The target is a bacterial protein containing an Arc-like DNA binding domain. The site is a largely helical surface with adjoining loops, where charged side chains lie among hydrophobic ones.

Target sequence: MAERKAISLRLDPAVHDAIARWAADDLRSVNAQIEVILRDGLRRAGRLSNNTGELPKRGRPRKDAAKSNDA

Starting antibody Fv: VH: QVQLLQSGAELVRPGSSVKISCKASGYILIKSYVHWVKQRPGQGLEWIGQIYTANGLIHYNGNFRDKATLTADKSSSTAYMHLSSLTSEDSAVYFCARFQSGEKIKDYWGQGTLVTVSA VL: DIQMTQSPASLSVSVGETVTITCRASENLDNDLIWYQQKQGKSPQLLVYAANKLADGVPSRFSGSGSGTQYSLKINSLQSEDFGSYYCQHRAFYPYTFGAGTKLEIK

Computed backbone of the complex, before any changes:
């Protein structure tokens, strides 16, 4: 079986603490929580294969609820 | 006293739908995952999915993606599961659950909702 | 999906015996594994999280162990209140699949 790749991260302490608290809410490790967040982000960006199922469409802001960017 | 209270038993016909509620008392469902679990009579546990109440982010077991729809109402501290196109295979007890982190790790389960699909 | 193979499916044992239940995962879980107890007619209850940490109020005769793809729940000196069903569940990736369960019955 392919092993997971290890990388070292240097995170803002506030970001780390938020991730750790979120991980604890689901009784999972910080590592597992980071992987879930990364997978979700990559899928939304179209940079992950679609073998993991679809992401929820809820939570996408409506166009008029987003910042009114002129660009 | 913290607990999850689920809606009562349902007796429904094949092809219909049912909506099960899971209401938190003694706390507010904020920044919390609510999990849903199926158990057919005499059988094991099956994870249906979860919803994160802060932003409505949902993850489904692929076996339930076309069967279950999860929602939450933060203002009433209530999570819901809608089951559609019911068949006899959907006859089961359905549980909601929440897990609390902190100094003490605790779990909270609803009492279960029996759904019976009968012609 | 990560497959969870739980064994044995059932055990018939006496009070005072030591019991070991195992879960094997198709992928490395990095200790993202949970054990539950379910008594007949009741909701499941958390016993062990992070593979080897006891939830609050769980008697010390319960212990979890293992790593990687192989995990165990051990019950030392079984008590009459320990009969029921036991399930593992992983939390490594979605979906959070359960093992098939182990029914622990009095001999």
């Amino acid at each position: 079986m392919a092993e997971r790749k290890a990388i070292s991260l240097r995170l803002d302490p506030a970001v780390h603490d938020a991730i750790a608290r979120w991980a604890a809410d689901d009784l999972r490790s910080v590592n597992a929580q980071i992987e879930v967040i990364l997978r979700d982000g990559l899928r939304r960006a179209g940079r992950l294969s679609n073998n993991t199922g679809e992401l929820p469409k809820r939570g996408r802001p409506r166009k008029d609820a987003a910042k009114s960017n002129d660009a | 006293q913290v607990q999850l209270l689920q809606s009562g038993a349902e007796l429904v016909r094949p092809g219909s739908s049912v909506k099960i509620s899971c209401k938190a008392s003694g706390y507010i469902l904020i920044k919390s995952y609510v999990h849903w679990v199926k158990q057919r009579p005499g059988q094991g546990l099956e994870w249906i999915g979860q919803i994160y109440t802060a932003n409505g982010l949902i993850h489904y077991n692929g076996n339930f993606r076309d069967k279950a729809t999860l929602t939450a109402d933060k203002s009433s501290s209530t999570a819901y599961m809608h089951l559609s196109s019911l068949t006899s295979e959907d006859s089961a007890v359905y549980f909601c659950a929440r897990f609390q982190s902190g100094e003490k790790i605790k779990d909270y389960w609803g009492q279960g909702t029996l759904v019976t699909v009968s012609a | 999906d990560i497959q969870m193979t739980q064994s044995p499916a059932s055990l018939s044992v006496s009070v005072g015996e030591t019991v070991t239940i195992t879960c094997r995962a198709s992928e490395n879980l990095d200790n993202d594994l949970i054990w539950y107890q379910q008594k007949q007619g009741k909701s499941p209850q958390l016993l062990v999280y992070a593979a080897n940490k006891l939830a609050d109020g769980v008697p010390s005769r319960f212990s979890g162990s293992g790593s990687g793809t192989q995990y165990s729940l051990k019950i030392n000196s079984l008590q009459s209140e320990d009969f029921g069903s036991y399930y593992c569940q992983h939390r490594a990736f979605y979906p959070y699949t359960f093992g098939a369960g182990t029914k622990l019955e009095i001999k």

HC and LC mark the binder's heavy and light chains, and residues without a chain label belong to the target. Numbering is sequential along each chain. All structures and binding effects here are predictions, not experimental findings.

## Step 1: HC F99N/LC F93L

Versus the starting design, the HC F99N/LC F93L variant is predicted to be the stronger binder, and it becomes the current lead. The start cannot be placed reliably on the target. Now HC Asn99 in CDR-H3 rests against Leu27, and LC Leu93 in CDR-L3 against Glu35 and Arg39. Smaller side chains may fit better than the two rings, though neither edit is tested alone.

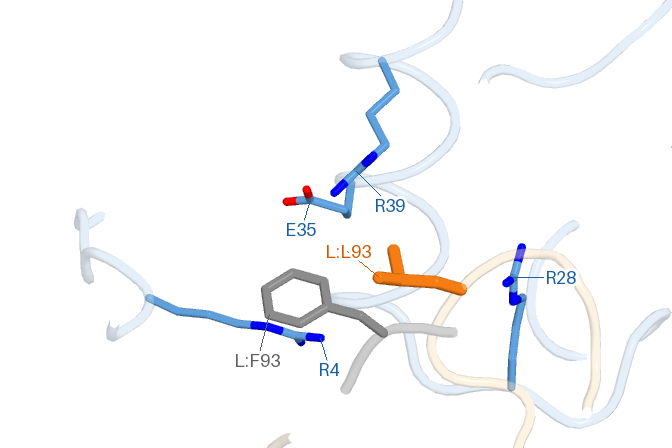
LC F93L near Glu35 and Arg39, with the old side chain gray, the new one orange and target residues blue. Throughout, dashed lines are the polar contacts of just the one model drawn; the description keeps to bonds found in a majority of the models.

## Step 2: LC R91Q/Y96F

LC R91Q/Y96F, in CDR-L3, is predicted to weaken binding. In the current lead, LC Arg91 forms a salt bridge with Asp26, and LC Tyr96 hydrogen-bonds to Asp26 and Arg28. Removing both the charge and the hydroxyl may explain why no dependable pose remains.

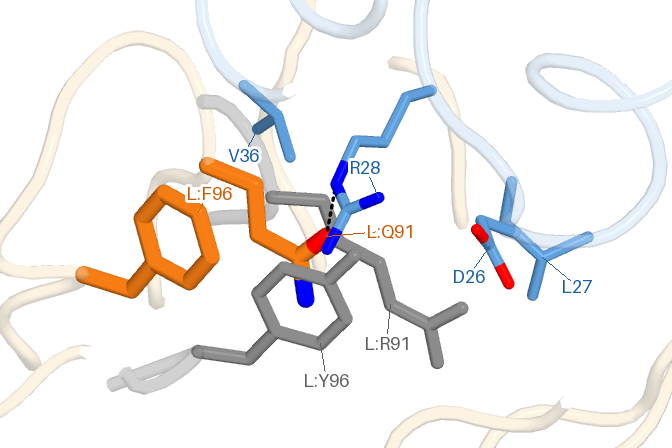
LC R91Q/Y96F beside Asp26, Leu27 and Arg28.

## Step 3: HC I58T/S101A

Once HC I58T/S101A is introduced, the modelled interaction weakens. HC Ile58 in CDR-H2 only grazes Gly59, whereas the threonine's backbone bonds to Arg43. HC Ala101 in CDR-H3 still touches Ala24. The binder shifts and gains packing elsewhere, but HC Gln50 and LC Tyr96 lose their hydrogen bonds to Asp26, which probably costs more.

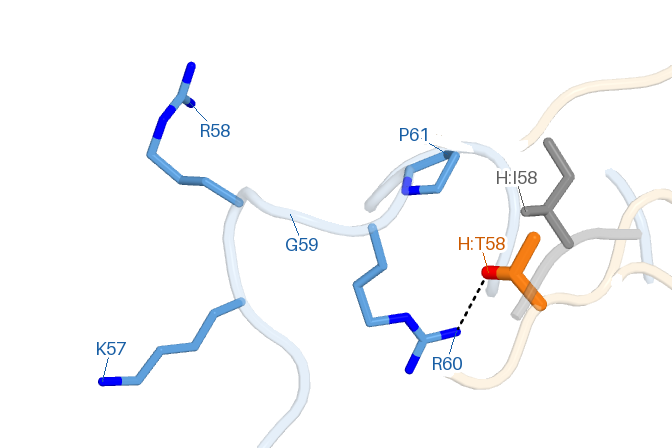
HC I58T beside the target stretch from Lys57 to Pro61.

## Step 4: LC A92F/Y96V

The LC A92F/Y96V variant is expected to lose affinity. LC Ala92 in CDR-L3 has little contact to give up, merely brushing Arg4 and Ala32. Valine, however, cannot reproduce the hydrogen bonds of LC Tyr96, a plausible reason why the pose becomes uncertain.

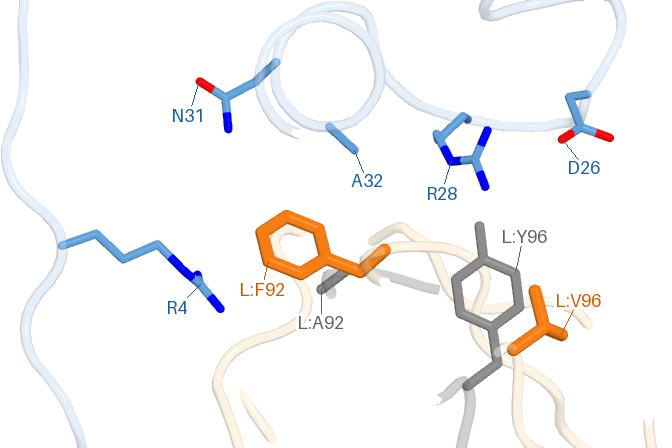
LC A92F/Y96V with Arg4, Asp26, Arg28 and Ala32.

## Step 5: LC D30G/Y94N

Here is what LC D30G/Y94N does: it lowers predicted affinity. LC Asp30 in CDR-L1 skims Asn31 and LC Tyr94 in CDR-L3 covers Val36, while the variant has no convincing placement. Lost aromatic packing or a glycine-loosened loop could be responsible.

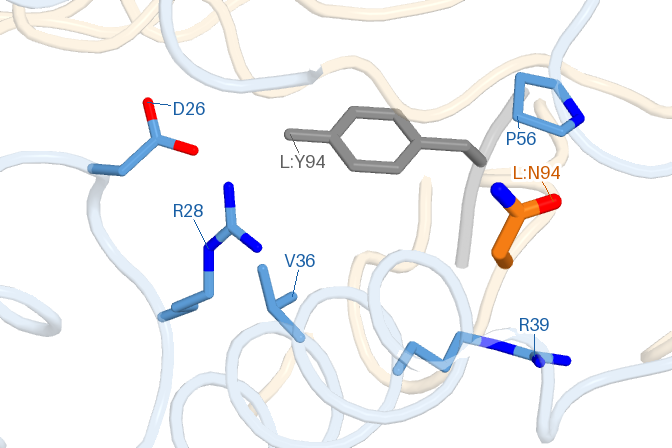
LC Y94N with Asp26, Val36 and Arg39.

## Step 6: LC D32N/A92Y

LC D32N/A92Y is computed to strengthen binding, and both edits are carried forward. In a shifted pose, LC Tyr92 hydrogen-bonds to Arg4 and lies against Arg4 and Ala32, apparently filling space that alanine leaves open. LC Asn32 in CDR-L1 keeps the aspartate's hydrogen bonds to Ser29 without its charge. Either edit may contribute.

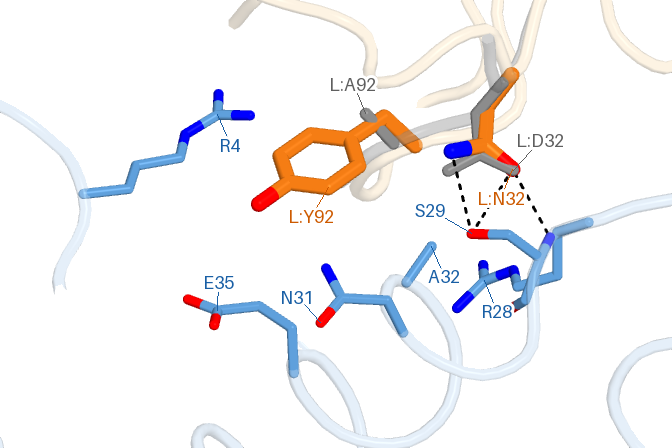
LC D32N/A92Y with Arg4, Ser29 and Ala32.

## Step 7: HC S101A/LC Y92L

Against the current lead, HC S101A/LC Y92L is the weaker binder in the model. HC Ala101 lacks the serine's hydrogen bond to Asp25. LC Leu92 still touches Arg4 but neither bonds to it nor packs against Ala32. Contacts gained as the binder moves seem not to repay the two lost hydroxyls.

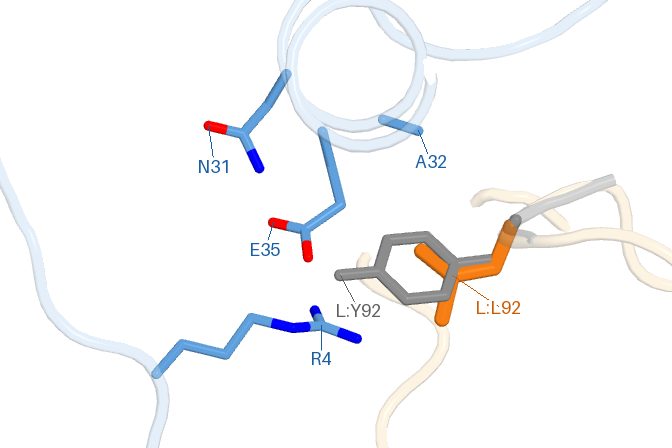
LC Y92L with Arg4, Asn31, Ala32 and Glu35.

## Step 8: HC S101A/LC R91T

HC S101A/LC R91T weakens predicted binding. The hydrogen bond from HC Ser101 to Asp25 goes, as does the salt bridge from LC Arg91 to Asp26. LC Thr91 keeps a backbone bond to Arg28 and adds a bond to the Leu27 backbone, and a shift lets LC Tyr94 bond to Asp26. The hold on the acidic pair may still be poorer overall.

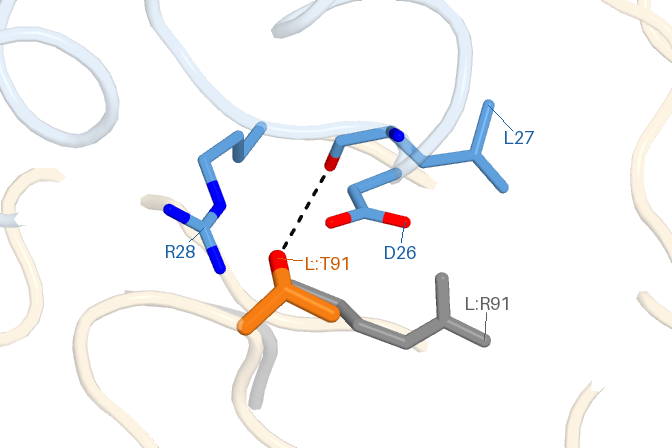
LC R91T beside Asp26, Leu27 and Arg28.

## Step 9: LC R91Y/Y96W

With LC R91Y/Y96W in place, the modelled interaction weakens greatly. No reliable pose survives. Two bulky rings replace polar partners of Asp26 and Arg28, removing the salt bridge and possibly crowding this part of the site.

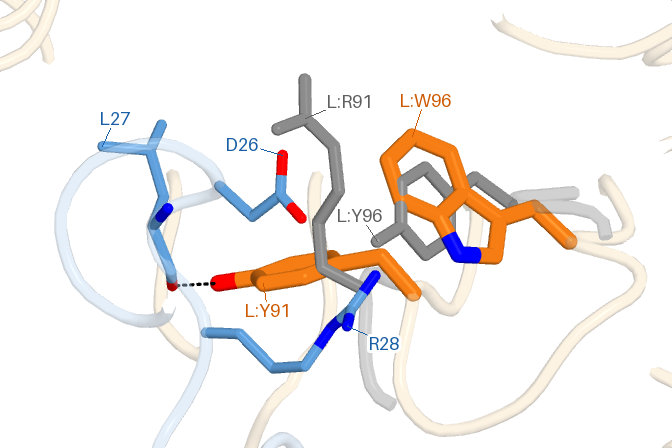
LC R91Y/Y96W beside Asp26, Leu27 and Arg28.

## Step 10: HC N55Q/N99H

The HC N55Q/N99H variant is predicted to lose affinity. HC Gln55 in CDR-H2 drops a faint contact with Arg58, and HC His99 sits against Leu27 as the asparagine does. The pose moves, but these contacts do not explain the loss.

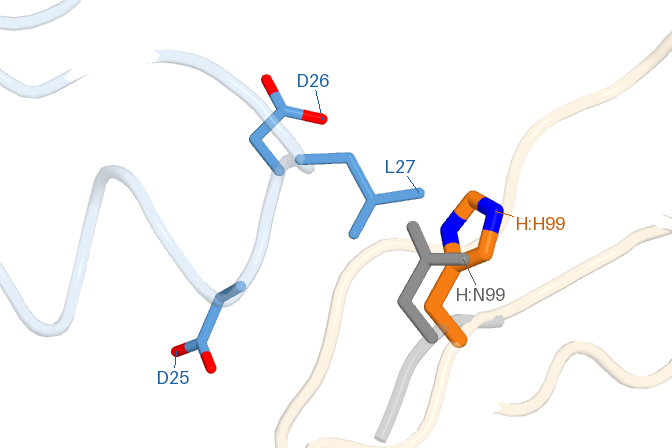
HC N99H beside Asp25, Asp26 and Leu27.

## Step 11: HC S101A/LC R91G

The effect of HC S101A/LC R91G is a large fall in computed affinity. The side chains that engage Asp25 and Asp26 from these positions are gone, and the binder finds no clear placement. Glycine may also make CDR-L3 too flexible.

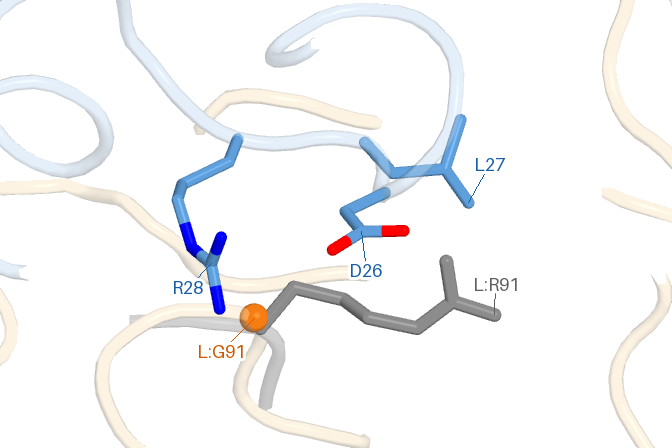
LC R91G beside Asp26, Leu27 and Arg28.

## Step 12: HC N99Y/LC Y92L

In the calculations, HC N99Y/LC Y92L is predicted to weaken binding. HC Tyr99 stays on Leu27, which gains further packing as the pose shifts. LC Leu92 again gives up the Arg4 hydrogen bond and the Ala32 contact, a possible cause shared with step 7.

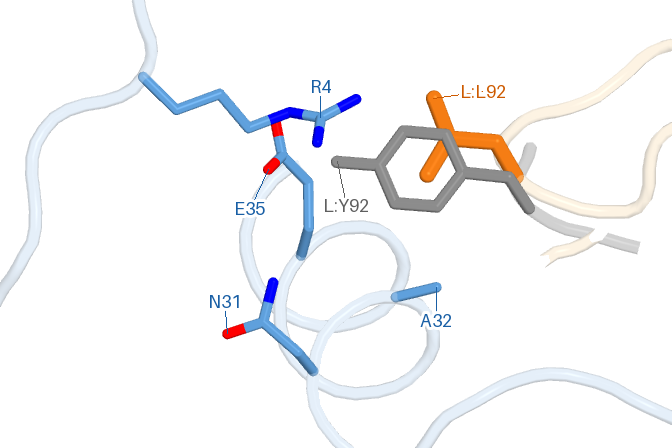
LC Y92L near Arg4 and Ala32.

## Step 13: HC L57V/LC D30N

Versus the current lead, HC L57V/LC D30N is expected to be a far weaker binder. HC Leu57 in CDR-H2 rests on Pro56, and LC Asp30 lightly touches Arg4 and Asn31. Shortening one and neutralizing the other leaves no trustworthy pose, a larger effect than these modest contacts explain.

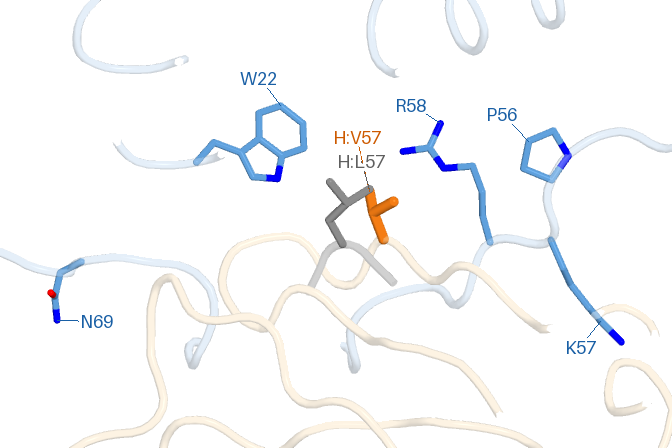
HC L57V with Trp22, Pro56 and Arg58.

## Step 14: HC Y33A/LC R91T

HC Y33A/LC R91T strengthens predicted binding, and the variant becomes the current lead. HC Tyr33 in CDR-H1 contacts Trp22 and Asp26. With alanine there, the binder resettles: the HC Ala33 backbone bonds to Asp26, and HC Tyr52 in CDR-H2 packs against Trp22 and bonds to both residues.

LC Thr91 keeps the backbone bond to Arg28, but the salt bridge is lost, along with bonds from HC His35 and HC Gln50 to Asp26. LC R91T also appears in the losing pair of step 8, so its effect probably depends on the accompanying edit and on how else Asp26 is held.

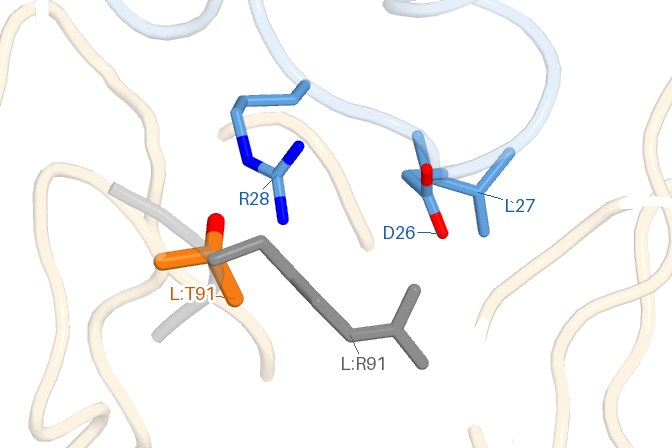
LC R91T with Asp26, Leu27 and Arg28.

## Step 15: HC Y52N/L57I

Once HC Y52N/L57I is introduced, the computed interaction weakens sharply. HC Asn52 scarcely reaches Trp22 and loses the tyrosine's bonds to Trp22 and Asp26, while HC Ile57 lies on Arg44 instead of Trp22. The shifted pose also breaks the bond from HC Ala33 to Asp26. Together, the edits seem to undo the arrangement formed in step 14.

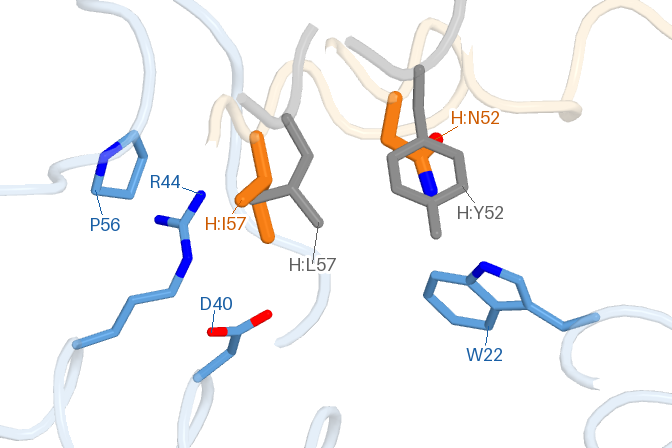
HC Y52N/L57I with Trp22, Asp40 and Arg44, the old binder overlaid on the new pose.

## What the target wants

The best design comes from step 14 and carries HC Y33A/F99N and LC D32N/R91T/A92Y/F93L. It is predicted to bind far better than the start, with moderate confidence in its interface.

Final sequence: VH: QVQLLQSGAELVRPGSSVKISCKASGYILIKSAVHWVKQRPGQGLEWIGQIYTANGLIHYNGNFRDKATLTADKSSSTAYMHLSSLTSEDSAVYFCARNQSGEKIKDYWGQGTLVTVSA VL: DIQMTQSPASLSVSVGETVTITCRASENLDNNLIWYQQKQGKSPQLLVYAANKLADGVPSRFSGSGSGTQYSLKINSLQSEDFGSYYCQHTYLYPYTFGAGTKLEIK

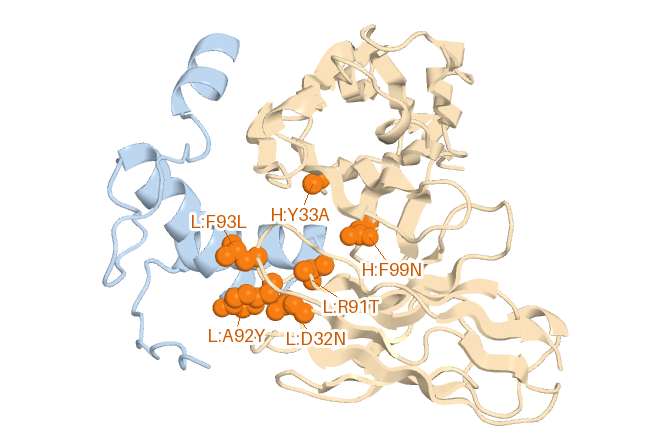
The final complex, with the target pale blue, the binder pale orange and side chains changed from the start as orange spheres.

The predictions favor hydrogen-bond partners for Asp26 and packing around Trp22, supplied by HC Tyr52, HC Leu57 and the backbone of a small HC Ala33. In that arrangement, threonine can replace the salt-bridging LC Arg91. HC Asn99, HC Ile105 and LC Tyr49 surround Leu27, while polar HC Ser101, LC Tyr96 and LC Asn32 bond to the Ala24 backbone, Arg28 and Ser29, respectively.

Along the neighboring helix, they favor LC Tyr92, which reaches from Ala32 to Arg4, aliphatic LC Leu93 against Glu35, Val36 and Arg39, and LC Tyr94 at Val36 and Asp40.

They disfavor variants that replace HC Tyr52 or the tyrosines of CDR-L3, strip the hydroxyl from HC Ser101, put a beta-branched residue in place of HC Leu57, or remove the charge of LC Asp30. Every edit is tested in a pair, so these single-position preferences remain inferences.